The target is a YdhG-like domain-containing protein from Flavobacterium sp., possibly a single domain of it. The site spans its N-terminal tail, several strands, and neighbouring loops and helices.

Target sequence: MGHSLYLFQKKKPFCYLAPNHKKGFLDVGFAKGFELKRNQEVLVDENRNTVKTLRYFSIEGIDNEVLIDVISEAKLLYS

The binder is an antibody Fv with a heavy chain (HC) and a light chain (LC).

Starting design: VH: EVQLVESGGGLVQPGGSLRLSCAASGFTSFFPITHWVRQAPGKGLEWVAYILPSLLLSDYADSVKGRFTISADTSKNTAYLQMNSLRAEDTAVYYCARYPIDFIGGRVIEEQYWGQGTLVTVSS VL: DIQMTQSPSSLSASVGDRVTITCRASQDIYDNLAWYQQKPGKAPKLLIYSADSLESGVPSRFSGSGSGTDFTLTISSLQPEDFATYYCQQGYMVPLTFGQGTKVEIK

The predicted pose of the binder on its target:
Amino acid sequence: MGHSLYLFQKKKPFCYLAPNHKKGFLDVGFAKGFELKRNQEVLVDENRNTVKTLRYFSIEGIDNEVLIDVISEAKLLYS
Amino acid sequence: EVQLVESGGGLVQPGGSLRLSCAASGFTSFFPITHWVRQAPGKGLEWVAYILPSLLLSDYADSVKGRFTISADTSKNTAYLQMNSLRAEDTAVYYCARYPIDFIGGRVIEEQYWGQGTLVTVSS
Amino acid sequence: DIQMTQSPSSLSASVGDRVTITCRASQDIYDNLAWYQQKPGKAPKLLIYSADSLESGVPSRFSGSGSGTDFTLTISSLQPEDFATYYCQQGYMVPLTFGQGTKVEIK
Repeated sequence: MGHSLYLFQKKKPFCYLAPNHKKGFLDVGFAKGFELKRNQEVLVDENRNTVKTLRYFSIEGIDNEVLIDVISEAKLLYS
Repeated sequence: EVQLVESGGGLVQPGGSLRLSCAASGFTSFFPITHWVRQAPGKGLEWVAYILPSLLLSDYADSVKGRFTISADTSKNTAYLQMNSLRAEDTAVYYCARYPIDFIGGRVIEEQYWGQGTLVTVSS
Repeated sequence: DIQMTQSPSSLSASVGDRVTITCRASQDIYDNLAWYQQKPGKAPKLLIYSADSLESGVPSRFSGSGSGTDFTLTISSLQPEDFATYYCQQGYMVPLTFGQGTKVEIK
């Protein structure tokens, strides 16, 4: 709501938007990122055990098919 | 300049339906989160629903789940709230609010915008 | 669901007064707290996000503080245009919820 960056499935925050204004990128983070089976080669882990992110530096760099596939799989982890 | 315009409010009988629109002008965004927030006469604010079309995400308050459907037409930069099985307690001014996240010159831009509201009255 | 409780429900104040409004969450919301101002017949306006971050274009007399469950909005020197109703709102968990509001009236 305010500048809410959390996105929800089944009332749980499963995904979040994490802007980095200094470095000019946007992370789409997934709380259960390590549980994803597909697209791991494009996910950034930041030395964490559960969270992984898709990192975007521009609109042109967003692969819509990959983004939607990661989101779809991540949502199923909260079924 | 960014503007949000709600429309579609009016008087309807209980059990009826209405479709609200939230049309945005003056910007486009890849992550255009749209919220609906309502306010019954003389009462506080109540969150109703959100949609983020680029990620195929939406959710609803329990009080409207199963009766209301939020959707978007990205080609028209417009979000919709389909309200079915309306009840007297759904009487309120309905506001849309948008929270676009985008890139300008290598910077992430995020701002919040509100419409001026549209009145929905549900009475016999 | 997370309940947001504001205090006080209303207050009367004079121009130039320091005004403090509190908000308590029923569980930890970390810094996911926003403050809104609303005037009669108008849409809400975002003042503070992430508990203590000032929205662009909002006067510096507004400030927010707190984390976890206890939060405060402060107006350092009340101006005539600040007579309004103020709402806190948690953005941590669906359903997103608002406090009941605090009406600030002219004394």

Numbering is sequential along each chain, and residues without an HC or LC label belong to the target. Every structure and outcome here is a computed prediction, untested by experiment. Each candidate is built on and compared with the incumbent, the best design so far.

Problem: HC Leu52 lies against Leu7, and LC Ala34 grazes Gly2. How would you summarise the binding consequence of HC Leu52 to Asp with LC Ala34 to Gly?

Solution: Greatly reduced binding is predicted, and the candidate cannot be placed reliably on the target. A charge beside Leu7 is probably costly, though the two mutations cannot be judged separately.

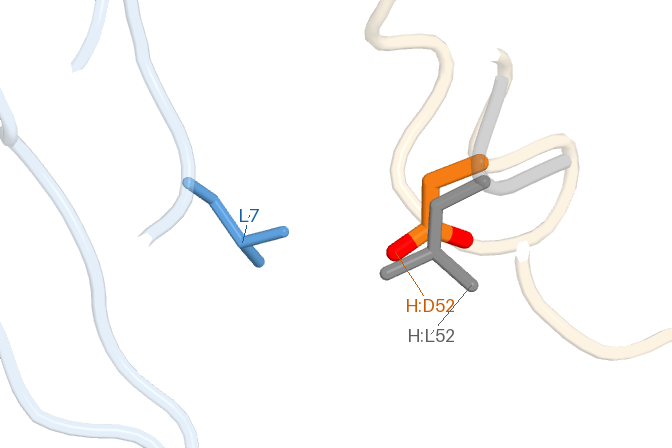
HC Leu52 to Asp near Leu7, overlaid on the earlier pose, with the old side chain gray, the new one orange and the target blue. Dashes in these pictures mark polar contacts in a single prediction; a bond that most other predictions lack is treated as absent in the text.

Problem: HC Phe103, in CDR-H3, nestles among Phe25, Leu26 and the stretch from Tyr56 to Ile59. Suppose HC Phe103 to Pro were introduced. What would happen to binding?

Solution: It would probably weaken sharply. No dependable binding mode emerges. Proline likely cannot fill this largely hydrophobic pocket, and may also distort the loop.

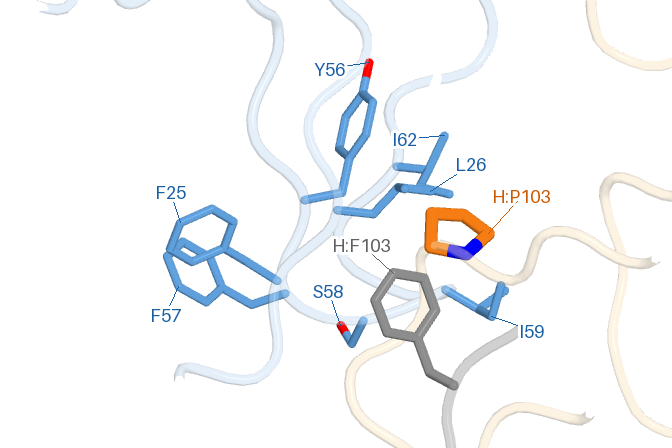
HC Phe103 to Pro, overlaid on the earlier pose, with Phe25, Leu26 and Tyr56 to Ile59.

Problem: LC Leu96 contacts Met1 and Phe8. Is LC Leu96 to Phe expected to increase affinity?

Solution: No; a large decrease is expected, and the placement becomes uncertain. Phenylalanine is hydrophobic too, but its rigid ring may be too bulky here.

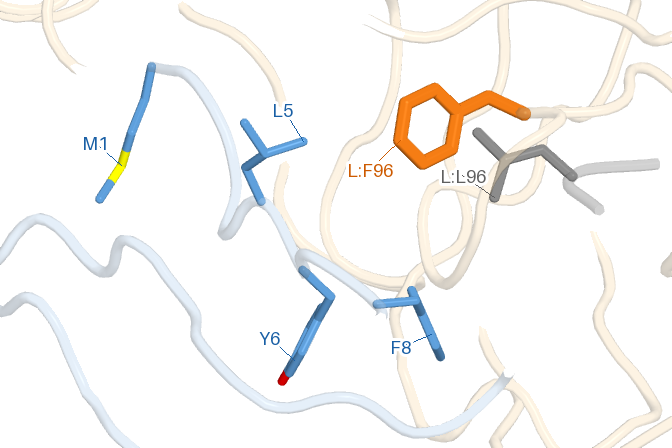
LC Leu96 to Phe, with Met1, Leu5, Tyr6 and Phe8.

Problem: HC Phe103 rests against Phe25, Leu26 and Tyr56 to Ile59. Would ordering HC Phe103 to His give me a better binder?

Solution: No, a much worse one is predicted, with no trustworthy pose. Histidine keeps a flat ring, but is smaller and more polar, which probably suits this greasy pocket poorly.

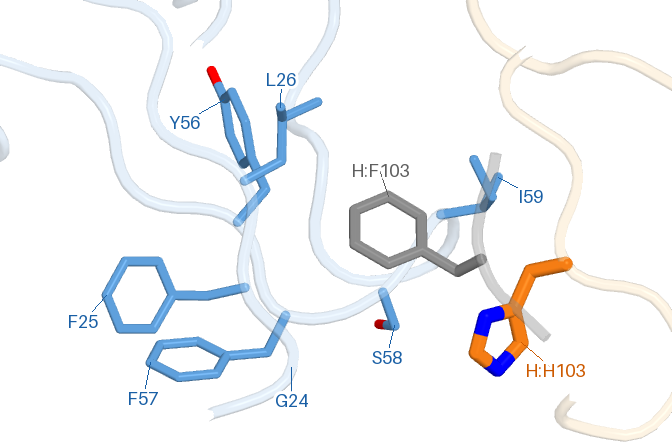
HC Phe103 to His, overlaid on the earlier pose, with Phe25, Leu26 and Tyr56 to Ile59.

Problem: HC Phe31 covers Leu17, Leu26 and Ile62. What is the binding consequence of HC Phe31 to Met?

Solution: Reduced binding is predicted, and the docking is unresolved. Flexible methionine may cover these aliphatic side chains less well than a broad ring.

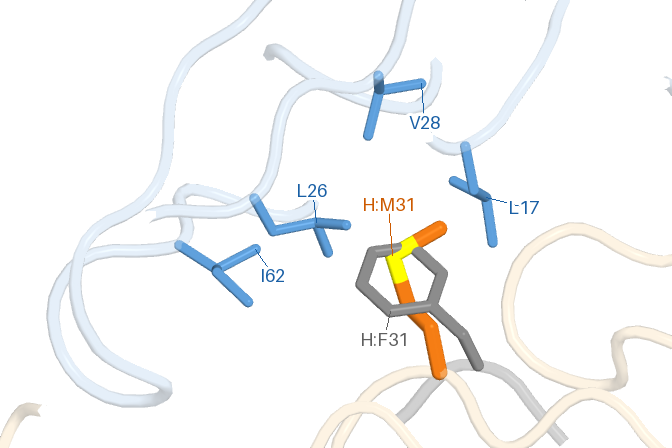
HC Phe31 to Met, with Leu17, Leu26, Val28 and Ile62.

Problem: HC Tyr50 leans on Phe8 and hydrogen-bonds to its backbone. Suppose we introduce HC Tyr50 to Pro. What happens to binding?

Solution: It would probably fall steeply. No reliable complex is found. Proline offers neither the aromatic ring nor the hydroxyl, and may disrupt the strand leading into CDR-H2.

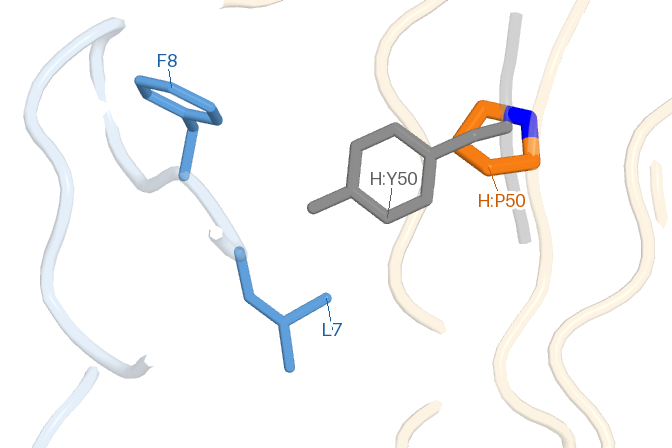
HC Tyr50 to Pro, with Leu7 and Phe8.

Problem: HC Phe31 touches Leu17, Leu26 and Ile62, while HC Phe103 sits between Phe25, Leu26 and Tyr56 to Ile59. Is HC Phe31 to Tyr with HC Phe103 to Tyr expected to raise affinity?

Solution: No; a large drop is expected, and the pose is in doubt. Each mutation adds only a hydroxyl, but one or both may be crowded or buried without a partner.

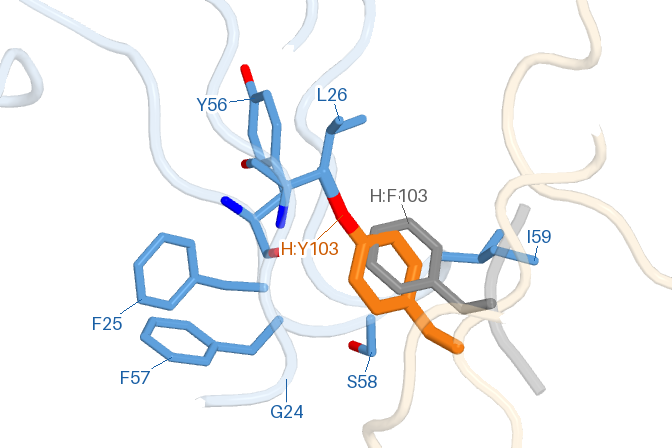
HC Phe103 to Tyr, with Phe25, Leu26 and Tyr56 to Ile59.

Problem: HC Tyr99 contacts His3 and Leu5, hydrogen-bonding to the side chain and backbone of His3. Would ordering HC Tyr99 to Asn give me a better binder?

Solution: No, a roughly equivalent one is predicted, so the incumbent stays. HC Asn99 bonds to the Gly2 backbone instead, leaving His3 and Leu5, and HC Glu110 loses its bond to His3. The gain and losses may cancel.

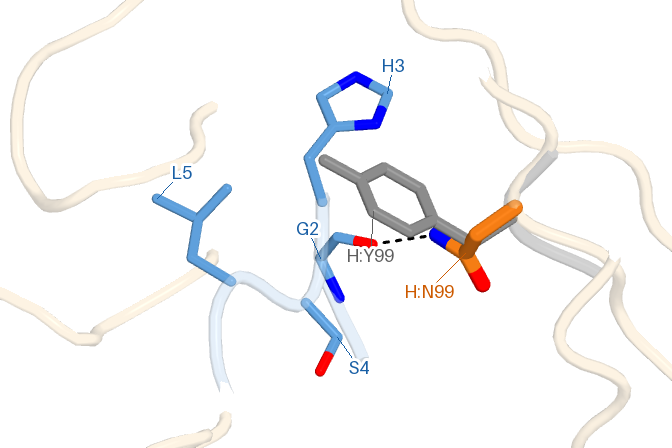
HC Tyr99 to Asn, with Gly2, His3, Ser4 and Leu5.

Problem: LC Tyr92 brushes Phe8 and Pro13, and LC Leu96 contacts Met1 and Phe8. How would you summarise the effect of LC Tyr92 to Val with LC Leu96 to Ile?

Solution: Reduced binding is predicted, without a credible pose. Both new side chains branch close to the backbone, which may fit CDR-L3 poorly, but either could be responsible.

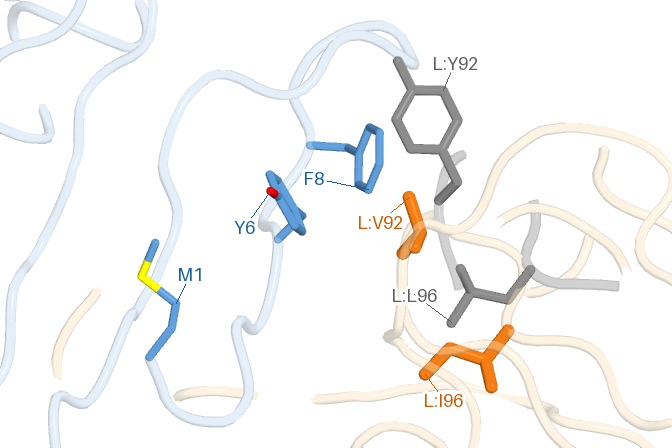
LC Tyr92 to Val and LC Leu96 to Ile, with Met1, Tyr6 and Phe8.

Problem: HC Tyr99 bonds to His3 and lies against His3 and Leu5. Suppose HC Tyr99 to His were introduced. What would happen to binding?

Solution: It would likely improve, and this candidate becomes the incumbent. HC His99 hydrogen-bonds to the Gly2 backbone while staying against Leu5. Asparagine offers that bond and tyrosine that packing, so a compact polar ring may succeed by supplying both.

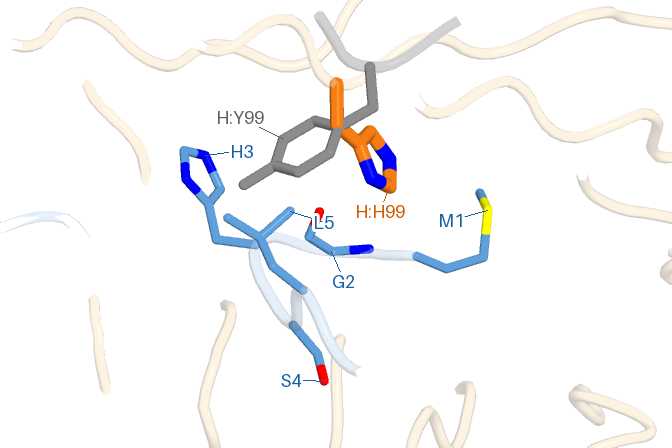
HC Tyr99 to His, with the target's tail from Met1 to Leu5.

Problem: LC Leu96 still meets Met1 and Phe8. With HC His99 in place, is LC Leu96 to Phe expected to increase affinity?

Solution: No; a decrease is expected. LC Phe96 contacts Leu5 in place of Met1 and Phe8. HC Tyr50 loses its hold on Phe8, and HC Leu52 leaves Leu7. New contacts elsewhere, including HC Leu55 with Leu17 and HC Leu56 with Ile68, apparently do not compensate. The larger ring seems to displace the strand carrying Leu7 and Phe8.

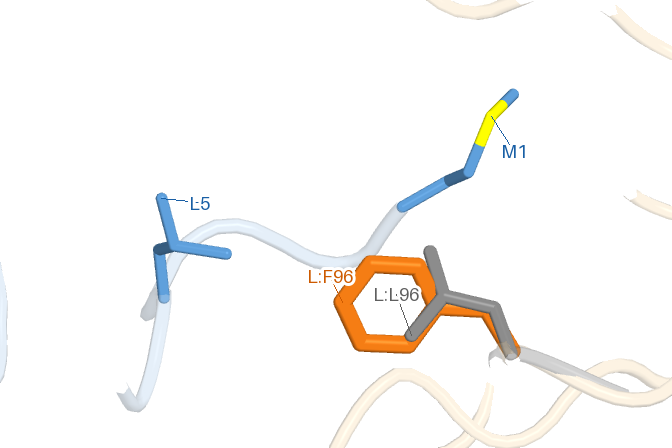
LC Leu96 to Phe, with Met1 and Leu5 and the old binder overlaid on the new pose.

Problem: HC Pro32, in CDR-H1, has no lasting contact with the target. Would ordering HC Pro32 to Ser give me a better binder?

Solution: Yes, a better one is predicted, and it becomes the incumbent. HC Ser32 makes no lasting contact either, but HC Phe30 gains Ile59 and HC Leu56 gains Ile68. The effect looks indirect: removing proline may let the loop settle its hydrophobic side chains more comfortably.

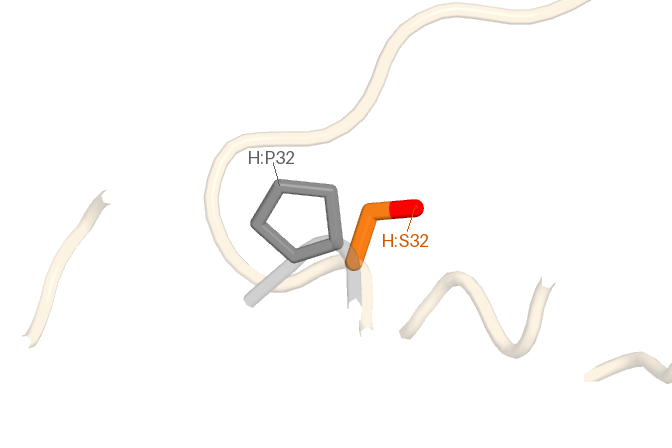
HC Pro32 to Ser, with no target residue near enough to draw.

Problem: HC Phe30 rests on Ile59 and Ile62, and LC Gly91 skims Ser4, Tyr6 and Phe8. What is the binding consequence of HC Phe30 to Gly with LC Gly91 to Leu?

Solution: Greatly reduced binding is predicted. HC Gly30 keeps no stable contact, and LC Leu91 only grazes Tyr6. HC Tyr50 loses its bond to Phe8, HC His99 leaves Met1 and HC Ile101 leaves Leu5, despite gains at His21 and Phe25. Lost hydrophobic cover and added bulk beside the tail could both contribute.

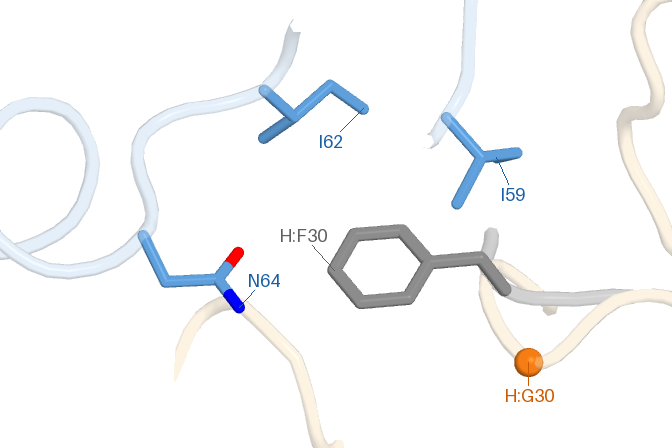
HC Phe30 to Gly, with Ile59, Ile62 and Asn64.

Problem: HC Arg107 lightly touches His21 and Gly24. Suppose we introduce HC Arg107 to Gln. What happens to binding?

Solution: Probably little change at all, so the incumbent stays. HC Gln107 makes the same glancing contacts, although HC His99 loses touch with Met1. The positive charge seems to matter little at this edge.

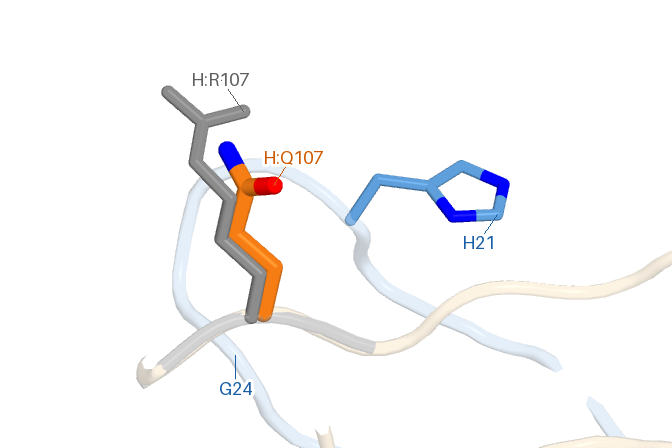
HC Arg107 to Gln, with His21 and Gly24.

Problem: LC Gly91 skims Ser4, Tyr6 and Phe8, while LC Tyr92 now lies against Tyr6 and Pro13. Is LC Gly91 to Asp with LC Tyr92 to Leu expected to increase affinity?

Solution: Yes, an increase is expected, and the pair enters the incumbent. LC Asp91 hydrogen-bonds to Ser4 and the backbone of Met1 and Gly2, whereas LC Leu92 only brushes Tyr6, Phe8 and Pro13. HC His99 and HC Gln112 gain bonds to the Met1 backbone. HC Glu110 exchanges packing on His21 for Leu5, and HC Leu56 leaves Ile68. A carboxylate suits the tail's backbone NH groups and serine hydroxyl, so it plausibly anchors the tail, though neither mutation is tested alone.

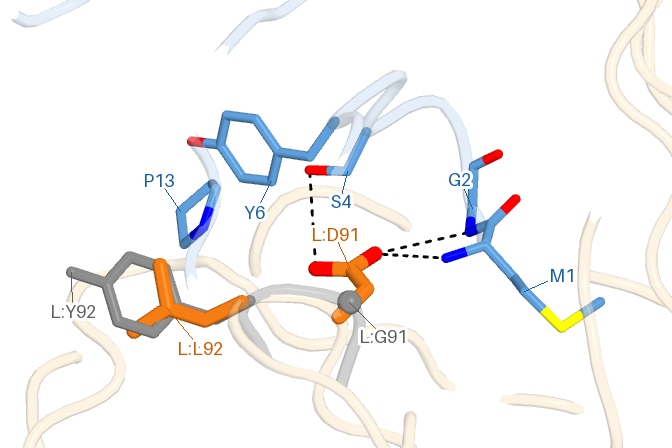
LC Gly91 to Asp and LC Tyr92 to Leu, with Met1, Gly2, Ser4, Tyr6 and Pro13.

Problem: HC Ile101 contacts Leu5, Leu17 and Leu26, and LC Asp91 bonds to Met1, Gly2 and Ser4. Would ordering HC Ile101 to Val with LC Asp91 to Leu give me a better binder?

Solution: No, a worse one is predicted. HC Val101 reaches only Leu26, and LC Leu91 merely grazes Tyr6 and Phe8. Met1 loses its contacts with HC His35 and HC Val37 and its bond to HC His99, while HC Phe31 gains Val28. Both a looser tail and thinner hydrophobic packing may be to blame.

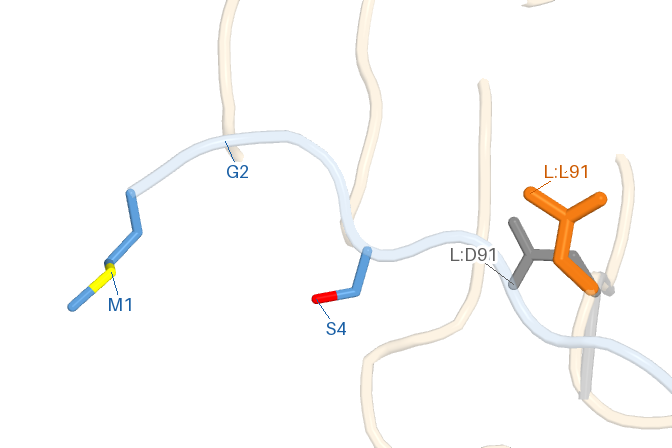
LC Asp91 to Leu, with Met1, Gly2 and Ser4.

The best design overall carries HC Pro32 to Ser, HC Tyr99 to His, LC Gly91 to Asp and LC Tyr92 to Leu. It is predicted to bind far better than the starting design, with a confidently modelled interface.

Final design: VH: EVQLVESGGGLVQPGGSLRLSCAASGFTSFFSITHWVRQAPGKGLEWVAYILPSLLLSDYADSVKGRFTISADTSKNTAYLQMNSLRAEDTAVYYCARHPIDFIGGRVIEEQYWGQGTLVTVSS VL: DIQMTQSPSSLSASVGDRVTITCRASQDIYDNLAWYQQKPGKAPKLLIYSADSLESGVPSRFSGSGSGTDFTLTISSLQPEDFATYYCQQDLMVPLTFGQGTKVEIK

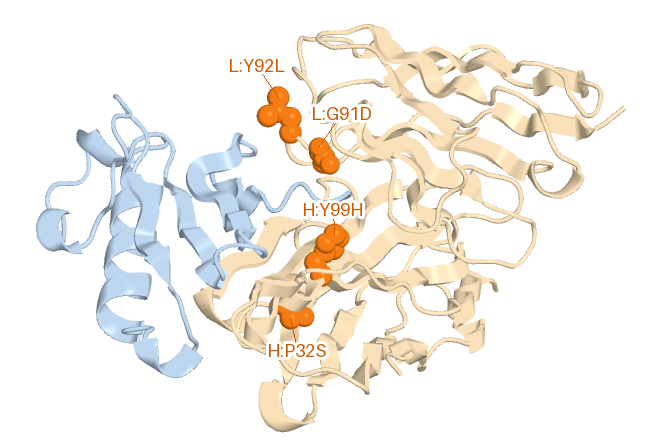
The final complex, with the target pale blue, the binder pale orange and the mutated side chains as orange spheres.

The predictions favor a binder that holds the target's tail with polar groups. HC His99 and LC Asp91 engage the backbone of Met1 and Gly2, while HC Glu110 and LC Glu55 bond to His3. Nearby, HC Asp62 and LC Asp1 form salt bridges with Lys11, though none of these acidic partners of His3 or Lys11 is varied.

Elsewhere, the predictions favor closely fitted hydrophobic side chains. HC Phe30, HC Phe31, HC Ile101 and HC Phe103 cover the patch formed by Leu17, Leu26, Ile59 and Ile62. HC Tyr50, HC Leu52 and LC Leu96 hold Leu7 and Phe8. Serine is preferred to proline at HC position 32, while HC position 107 tolerates glutamine.

The predictions disfavor proline or histidine in place of HC Phe103, proline in place of HC Tyr50, methionine in place of HC Phe31, and phenylalanine in place of LC Leu96. Paired mutations also suggest, less firmly, avoiding a charge beside Leu7, hydroxyls or smaller side chains on the hydrophobic patch, and leucine at LC position 91.